# Redesigning a nanobody against ferredoxin

The target is ferredoxin from Halorhodospira halochloris.

Target sequence: MARAKLTFQDINLTVNAPVGSRVVELSDKVGSGIAYGCREGDCGTCLMTVVEGMENLSEPSSVEKKLLKENVAGKNDRVACQAQILGDVTVKPA

Starting nanobody, numbered sequentially along the chain: QVQLQESGGGLVQAGGSLRLSCAGSGRLSDLNTVAWFRQAPGKEREFVSSIEMGDGSTVYRDSVKGRFTIARDNAANAVYLQMNSLKPEDTAVYYCAARDNARKYVYWGQGTQVTVSS

Predicted structure:
Amino acid sequence: MARAKLTFQDINLTVNAPVGSRVVELSDKVGSGIAYGCREGDCGTCLMTVVEGMENLSEPSSVEKKLLKENVAGKNDRVACQAQILGDVTVKPA
Amino acid sequence: QVQLQESGGGLVQAGGSLRLSCAGSGRLSDLNTVAWFRQAPGKEREFVSSIEMGDGSTVYRDSVKGRFTIARDNAANAVYLQMNSLKPEDTAVYYCAARDNARKYVYWGQGTQVTVSS
């Protein structure tokens, strides 16, 4: 089973999780401060900043791209409920 | 509103054990998650372990896995951190923290000092 490390900078914790895991679900389990939003991406309240490893997140879908535009996201931001880890990534709350 | 109080800290030699306790002014079983954090001098506070109060599932940071055990005792209204095979790098102030439904940790104790001498 392929696994990757996701680091939550705000609580200084690295978790080792299966490739394909959604960031919001891991954040929710450990209590990172990445804001809980709609799990299907309707509200955009789970905006996060990618500190390292942007290339190791799933490509944004059309749903995520729309949310990023609507929320005036920065170039290093992703939507945690839409983003899946493919390799090592470090994130923090937006 | 829940107030948290840690106890059980102290001085111990490397290889020793301590058990930390977290007590609450309200029922801990009504919270989503209770966790332990620690902060060594000059370092950022870091997550150590958590237990979900609904199903008992646990998370550990890798550096303590196999040495520390988090457990709940709902009858005693307490959460414990059993720390075995202690190392000098475990020296820190340990904080009990808690969160309710899907929120970040907002309830914090005042901390208990753990010192592990070589």
């Amino acid at each position: 089973m392929a696994r990757a490390k996701l680091t939550f900078q705000d609580i200084n914790l690295t978790v080792n999780a299966p490739v394909g895991s959604r960031v919001v679900e891991l954040s929710d389990k450990v209590g990172s401060g990445i804001a809980y939003g709609c799990r299907e991406g309707d509200c955009g309240t789970c905006l996060m900043t990618v500190v390292e490893g942007m290339e190791n997140l799933s490509e944004p879908s059309s749903v995520e791209k729309k949310l990023l535009k609507e929320n005036v996201a920065g170039k290093n931001d992703r939507v945690a409920c839409q983003a899946q880890i493919l390799g090592d990534v470090t994130v923090k709350p937006a | 509103q829940v107030q948290l109080q840690e106890s059980g800290g102290g001085l111990v030699q490397a290889g020793g054990s301590l058990r930390l306790s977290c007590a609450g002014s309200g029922r801990l079983s009504d919270l989503n998650t209770v966790a332990w954090f620690r902060q060594a001098p000059g370092k950022e506070r870091e997550f150590v372990s958590s237990i979900e109060m609904g199903d008992g599932s646990t998370v550990y940071r890798d550096s303590v896995k196999g040495r520390f055990t988090i457990a709940r005792d709902n009858a005693a209204n307490a959460v414990y951190l059993q720390m075995n095979s202690l190392k000098p790098e475990d020296t820190a102030v340990y904080y009990c923290a808690a969160r309710d439904n899907a929120r970040k940790y907002v309830y914090w104790g005042q901390g208990t000092q753990v010192t592990v001498s070589s």

Every structure and binding outcome here is a computational prediction, not a measurement.

## The CDRs around the target's Asp28 to Gly31

Thr33Lys, in CDR1, is predicted to make the binder far less potent. Thr33 has no consistent contact with the target, so no lost interaction explains this. The mutant cannot be placed reliably, perhaps because a long, charged side chain does not fit these surroundings.

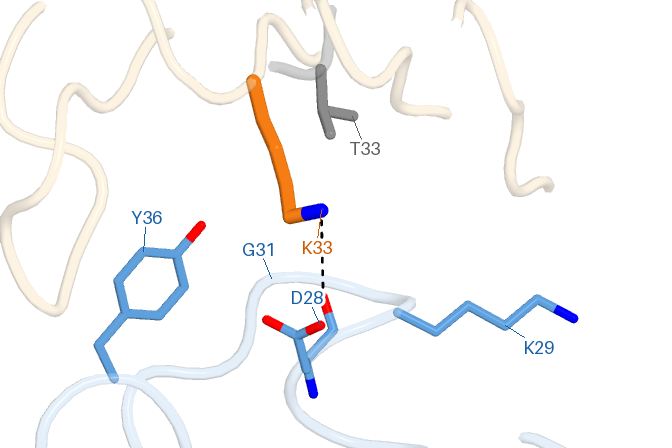
Thr33Lys near target Asp28, Lys29, Gly31 and Tyr36, with the old side chain gray, the new one orange and target residues blue. Throughout, dashed lines are the polar contacts of just the one model drawn; some don't hold up in repeat predictions, and the text doesn't count them.

Ser50Val+Ala102Phe+Tyr105His is a large predicted loss for binding. The binder shifts pose: position 50, in CDR2, goes from grazing target Lys29 to grazing Val72 and Ala73. In CDR3, Ala102 brushes target Tyr36, while Tyr105 hydrogen-bonds to the Val30 backbone and rests on Gly31. Neither replacement keeps a lasting contact, but no single change can be blamed.

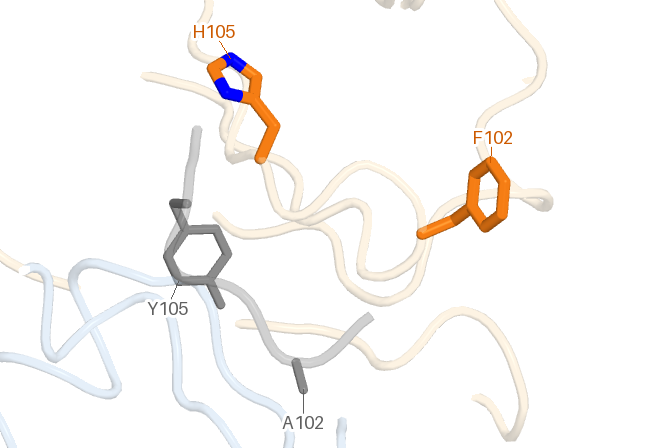
Tyr105His and Ala102Phe, with the old binder laid onto the new pose and no target residue close enough to draw.

The model says Arg99Pro, in CDR3, greatly weakens the interface. Arg99 hydrogen-bonds to the backbone of target Asp28 and lies against Gly31. Proline cannot donate that bond and also restricts the loop, and the mutant has no dependable pose.

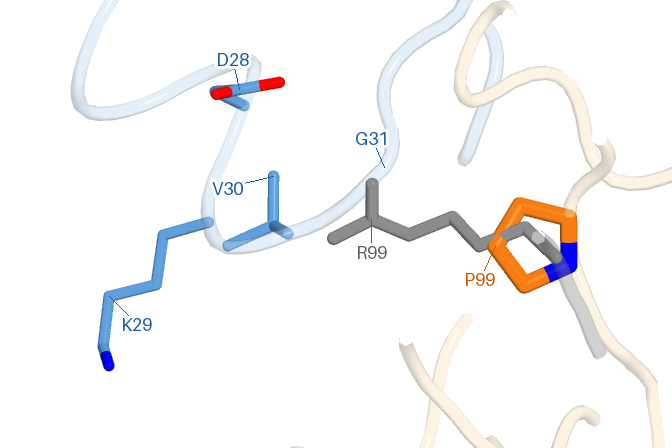
Arg99Pro laid onto the earlier pose, beside target Asp28, Lys29, Val30 and Gly31.

Ser50Arg+Ala102Tyr+Tyr105His renders the binder much less potent in the prediction. Two small, lightly touching residues become bulky, and the tyrosine that holds target Val30 and Gly31 is replaced again. With no trustworthy pose, crowding and lost contacts cannot be told apart.

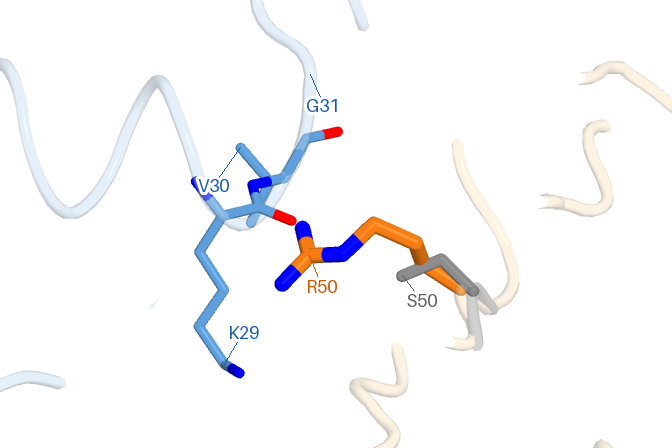
Ser50Arg laid onto the earlier pose, near target Lys29, Val30 and Gly31.

Val59Ala, in CDR2, is a heavy computed loss. Val59 packs against target Lys29, whose long hydrocarbon stem can partner a nonpolar side chain. Alanine is probably too short to do the same, and the placement becomes uncertain.

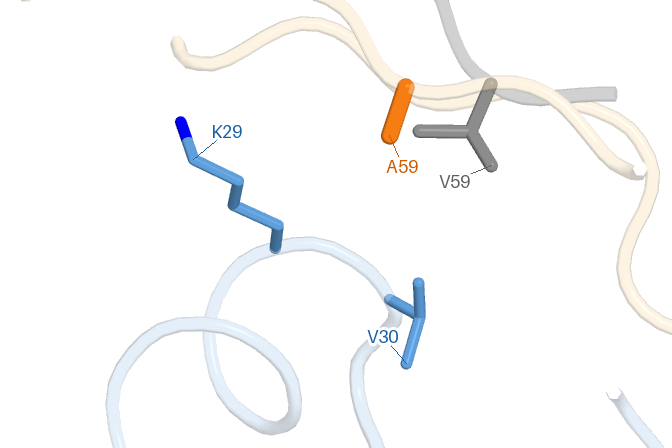
Val59Ala beside target Lys29 and Val30.

The model says Ala102Arg strengthens the interface. Where alanine only brushes target Tyr36, arginine packs on Asp28 and hydrogen-bonds to its backbone. A long, positive hydrogen-bond donor plausibly suits this acidic spot on the helix. Elsewhere, the backbone of binder Arg45 gains a hydrogen bond to target Asn12, while Arg99 stops packing on Gly31. This mutant replaces the starting design as the incumbent, the best design so far and the base for further changes.

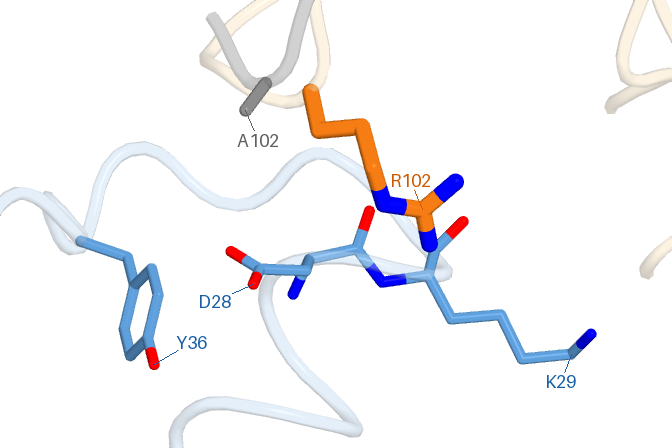
Ala102Arg with target Asp28, Lys29 and Tyr36.

Thr33Lys, now made alongside Arg102, is again expected to leave the binder far less potent. The threonine still has no regular contact to lose, and the lysine mutant still lacks a credible pose. Arg102 does not make it tolerable.

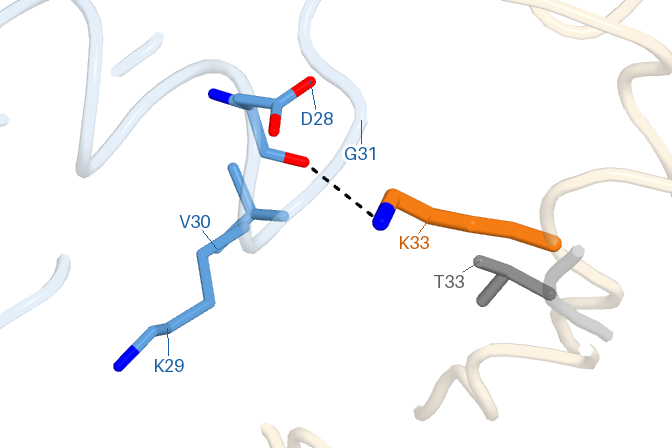
Thr33Lys near target Asp28, Lys29, Val30 and Gly31.

Arg99Leu is a large predicted loss. Leucine keeps some bulk but cannot make arginine's hydrogen bond to the target's Asp28 backbone, and no reliable pose emerges. Since proline fares similarly, that bond seems important in this setting.

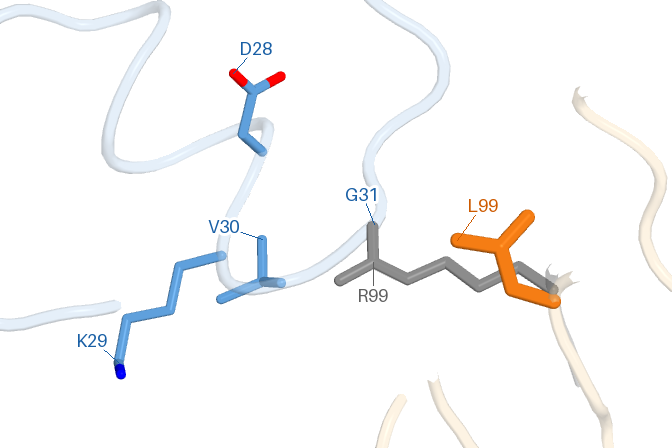
Arg99Leu laid onto the earlier pose, beside target Asp28, Lys29, Val30 and Gly31.

The model says Asp30Ser, in CDR1, leaves the interface about as strong as before. Neither side chain keeps in touch with the target. Binder Arg102 trades its bond to the Asp28 backbone for a salt bridge with the same residue, with no evident benefit, and the incumbent stays.

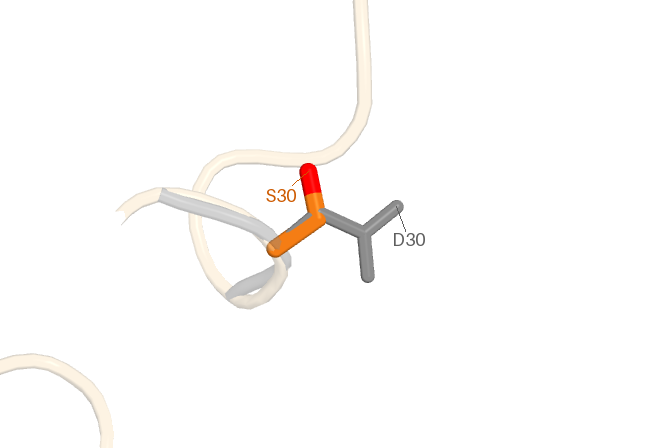
Asp30Ser, with no target residue close enough to draw.

Val59Asp makes the binder far less potent by prediction. An acid beside target Lys29 might look attractive, but the mutant finds no convincing pose. Taken with the alanine result, this suggests that position 59 needs nonpolar bulk against the lysine, which an opposite charge cannot replace.

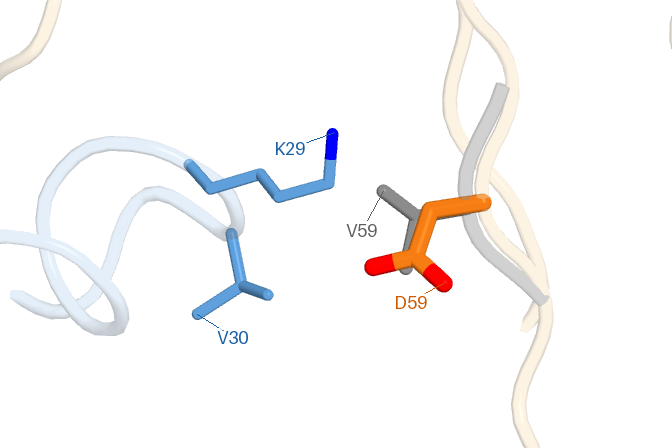
Val59Asp laid onto the earlier pose, beside target Lys29 and Val30.

## CDR3 and the target's Gly31 to Arg39

Tyr105Gln is computed to be roughly binding-neutral. In the incumbent, Tyr105 packs on target Gly31, whereas glutamine makes no persistent contact. The binder also adopts another pose, so the tie says little about whether the original pose can spare the ring. The tyrosine stays.

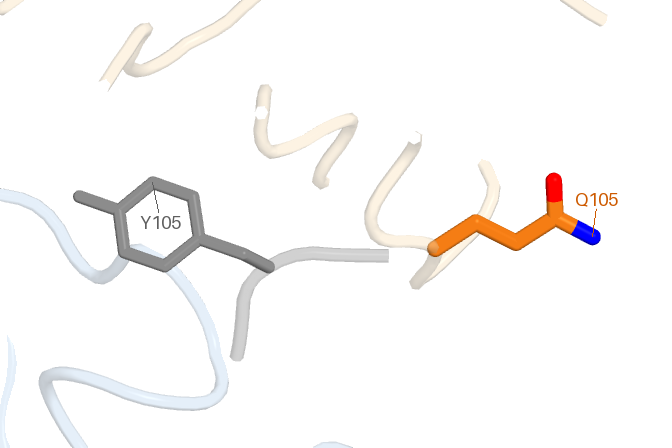
Tyr105Gln, with the old binder laid onto the new pose and no target residue close enough to draw.

The model says Lys104Gln weakens the interface. Lysine skims target Gly31, Ser32 and Gly33, and glutamine skims only Gly33. Binder Arg102 gains a salt bridge with Asp28, but the hydrogen bonds from Arg45 to target Asn12 and from Arg99 to the Asp28 backbone disappear. The cost may therefore be indirect, through a small shift in how the binder sits.

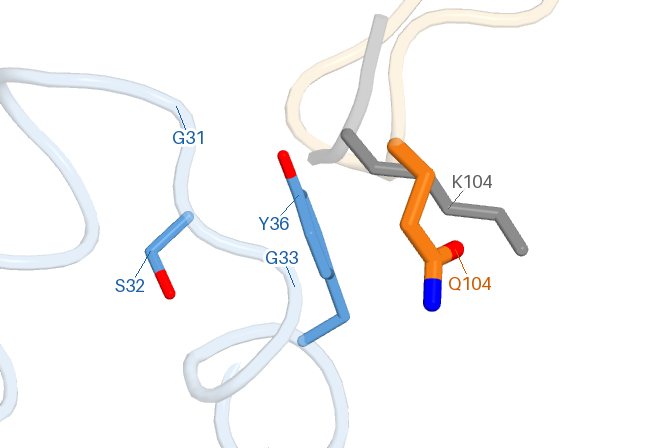
Lys104Gln with target Gly31, Ser32, Gly33 and Tyr36.

Arg103Ser is predicted to render the binder more potent. Arginine packs on target Tyr36, while serine sits against Arg39. Removing a positive charge near that target arginine may relieve repulsion, though the contacts alone do not explain the gain, and binder Arg102 even loses its bond to the Asp28 backbone. This mutant becomes the incumbent.

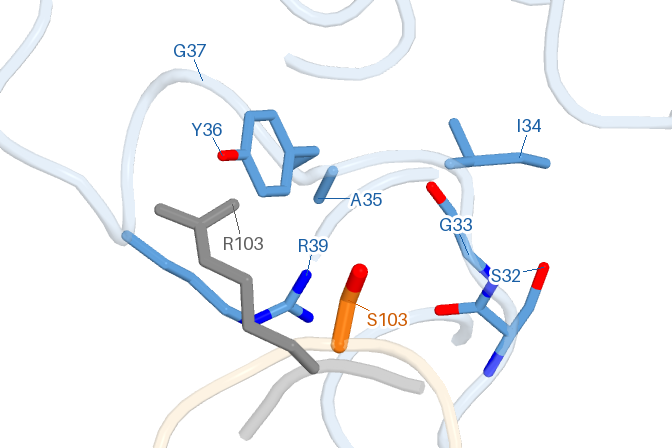
Arg103Ser beside the target stretch from Ser32 to Gly37, and Arg39.

## CDR1 and CDR3 between target Ile11 and Tyr36

Thr33Lys+Arg99Pro+Lys104Ser is a predicted gain for binding. Lys33 now hydrogen-bonds to the backbone of target Asp28, the job Arg99 did, and packs on Val30. Pro99 lies against target Tyr36. Ser104 also packs on Tyr36 and hydrogen-bonds to the Gly31 backbone, which lysine only skimmed. Binder Tyr105 adds packing on target Ile11 and recovers its bond to the Val30 backbone.

Thr33Lys and Arg99Pro each fare badly alone in earlier designs. One reading is that they complement each other: proline clears room for lysine, and lysine replaces the missing donor. Ser104 and the inherited changes could also matter, so the credit belongs to the set. All three changes enter the incumbent.

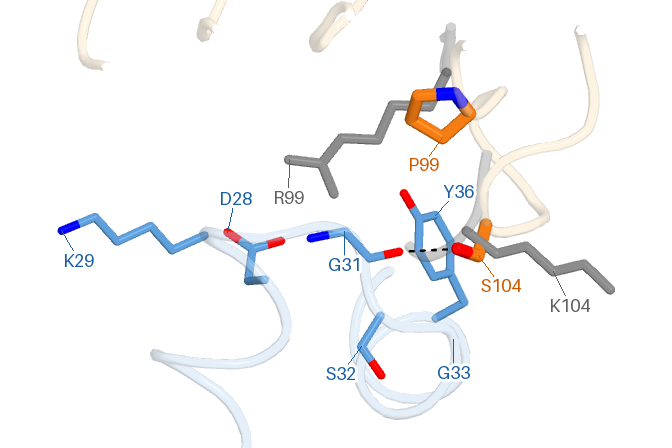
Lys104Ser and Arg99Pro with target Asp28, Lys29, Gly31, Ser32, Gly33 and Tyr36.

The model says Tyr105Trp sharply weakens the interface. Tyrosine packs on target Ile11 and Gly31 and hydrogen-bonds to the Val30 backbone. Tryptophan keeps only the Gly31 packing and bonds to that residue's backbone instead, while binder Ser104 loses its own bond there. The larger ring, lacking tyrosine's hydroxyl, seems to upset both its own fit and its neighbour's.

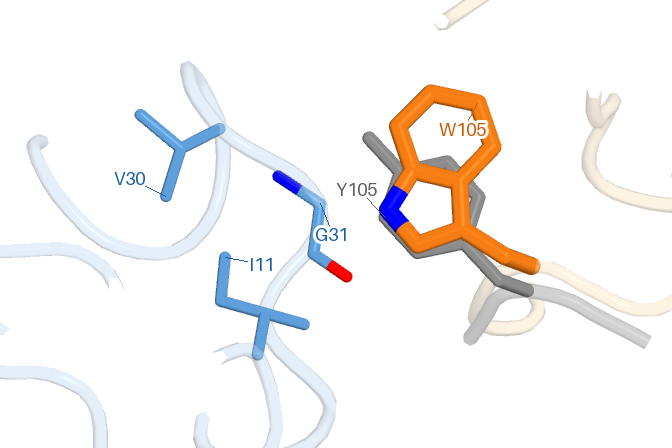
Tyr105Trp with target Ile11, Val30 and Gly31.

Lys33Gln+Arg102Lys+Ser104Arg leaves the binder far less potent in the model. It replaces the lysine that engages target Asp28 and Val30, and puts a long side chain where serine fits against Gly31 and Tyr36. Arg102 by now only brushes Tyr36, so the other two changes are the likelier causes, but no reliable pose or single mutant confirms this.

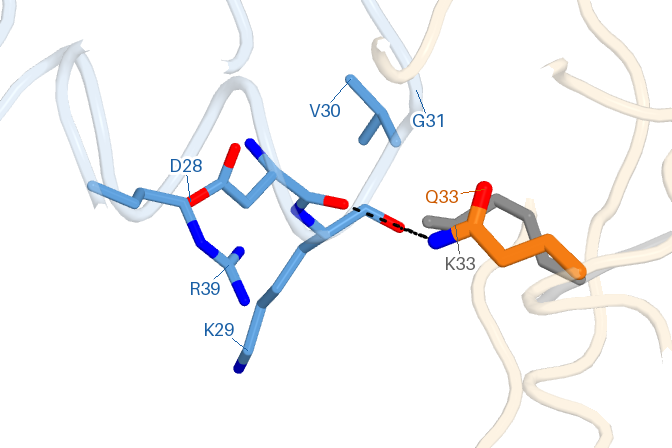
Lys33Gln near target Asp28, Lys29, Val30, Gly31 and Arg39.

## The whole interface

The best design carries Thr33Lys+Arg99Pro+Ala102Arg+Arg103Ser+Lys104Ser. It is predicted to bind far better than the starting nanobody, and its interface is modelled with confidence.

Final sequence: QVQLQESGGGLVQAGGSLRLSCAGSGRLSDLNKVAWFRQAPGKEREFVSSIEMGDGSTVYRDSVKGRFTIARDNAANAVYLQMNSLKPEDTAVYYCAAPDNRSSYVYWGQGTQVTVSS

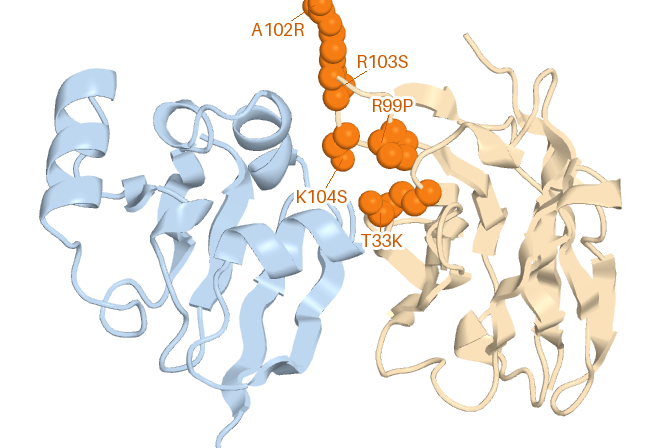
The final complex, with the target pale blue, the binder pale orange and side chains that differ from the start as orange spheres.

The predictions favor a binder that grips the target's strand and loop at Ile11 to Leu13 with its framework. Binder Phe37 packs on Ile11, while Phe47 pairs backbones with Ile11 and packs on it, Leu13 and Val30. Binder Glu46 and Arg61 meet Asn12. These positions are never varied, so their importance is inferred from contacts alone.

Along target Asp28 to Gly31, the predictions favor hydrogen-bond donors aimed at the backbone, supported by nonpolar packing. In the final binder that means lysine at 33 for Asp28, tyrosine at 105 for Val30, serine at 104 for Gly31, and valine at 59 against Lys29 and Val30. Compact residues, Pro99 and Ser104, sit against target Tyr36, and serine is preferred to arginine at 103, near Arg39. Arginine at 102 helps when introduced, though it ends with little contact.

The predictions argue against shrinking or charging Val59, enlarging Tyr105 to tryptophan, and removing Arg99 without another donor for the Asp28 backbone. They also disfavor adding Lys33 by itself while Arg99 remains, so positions 33, 99 and 104 are best considered together.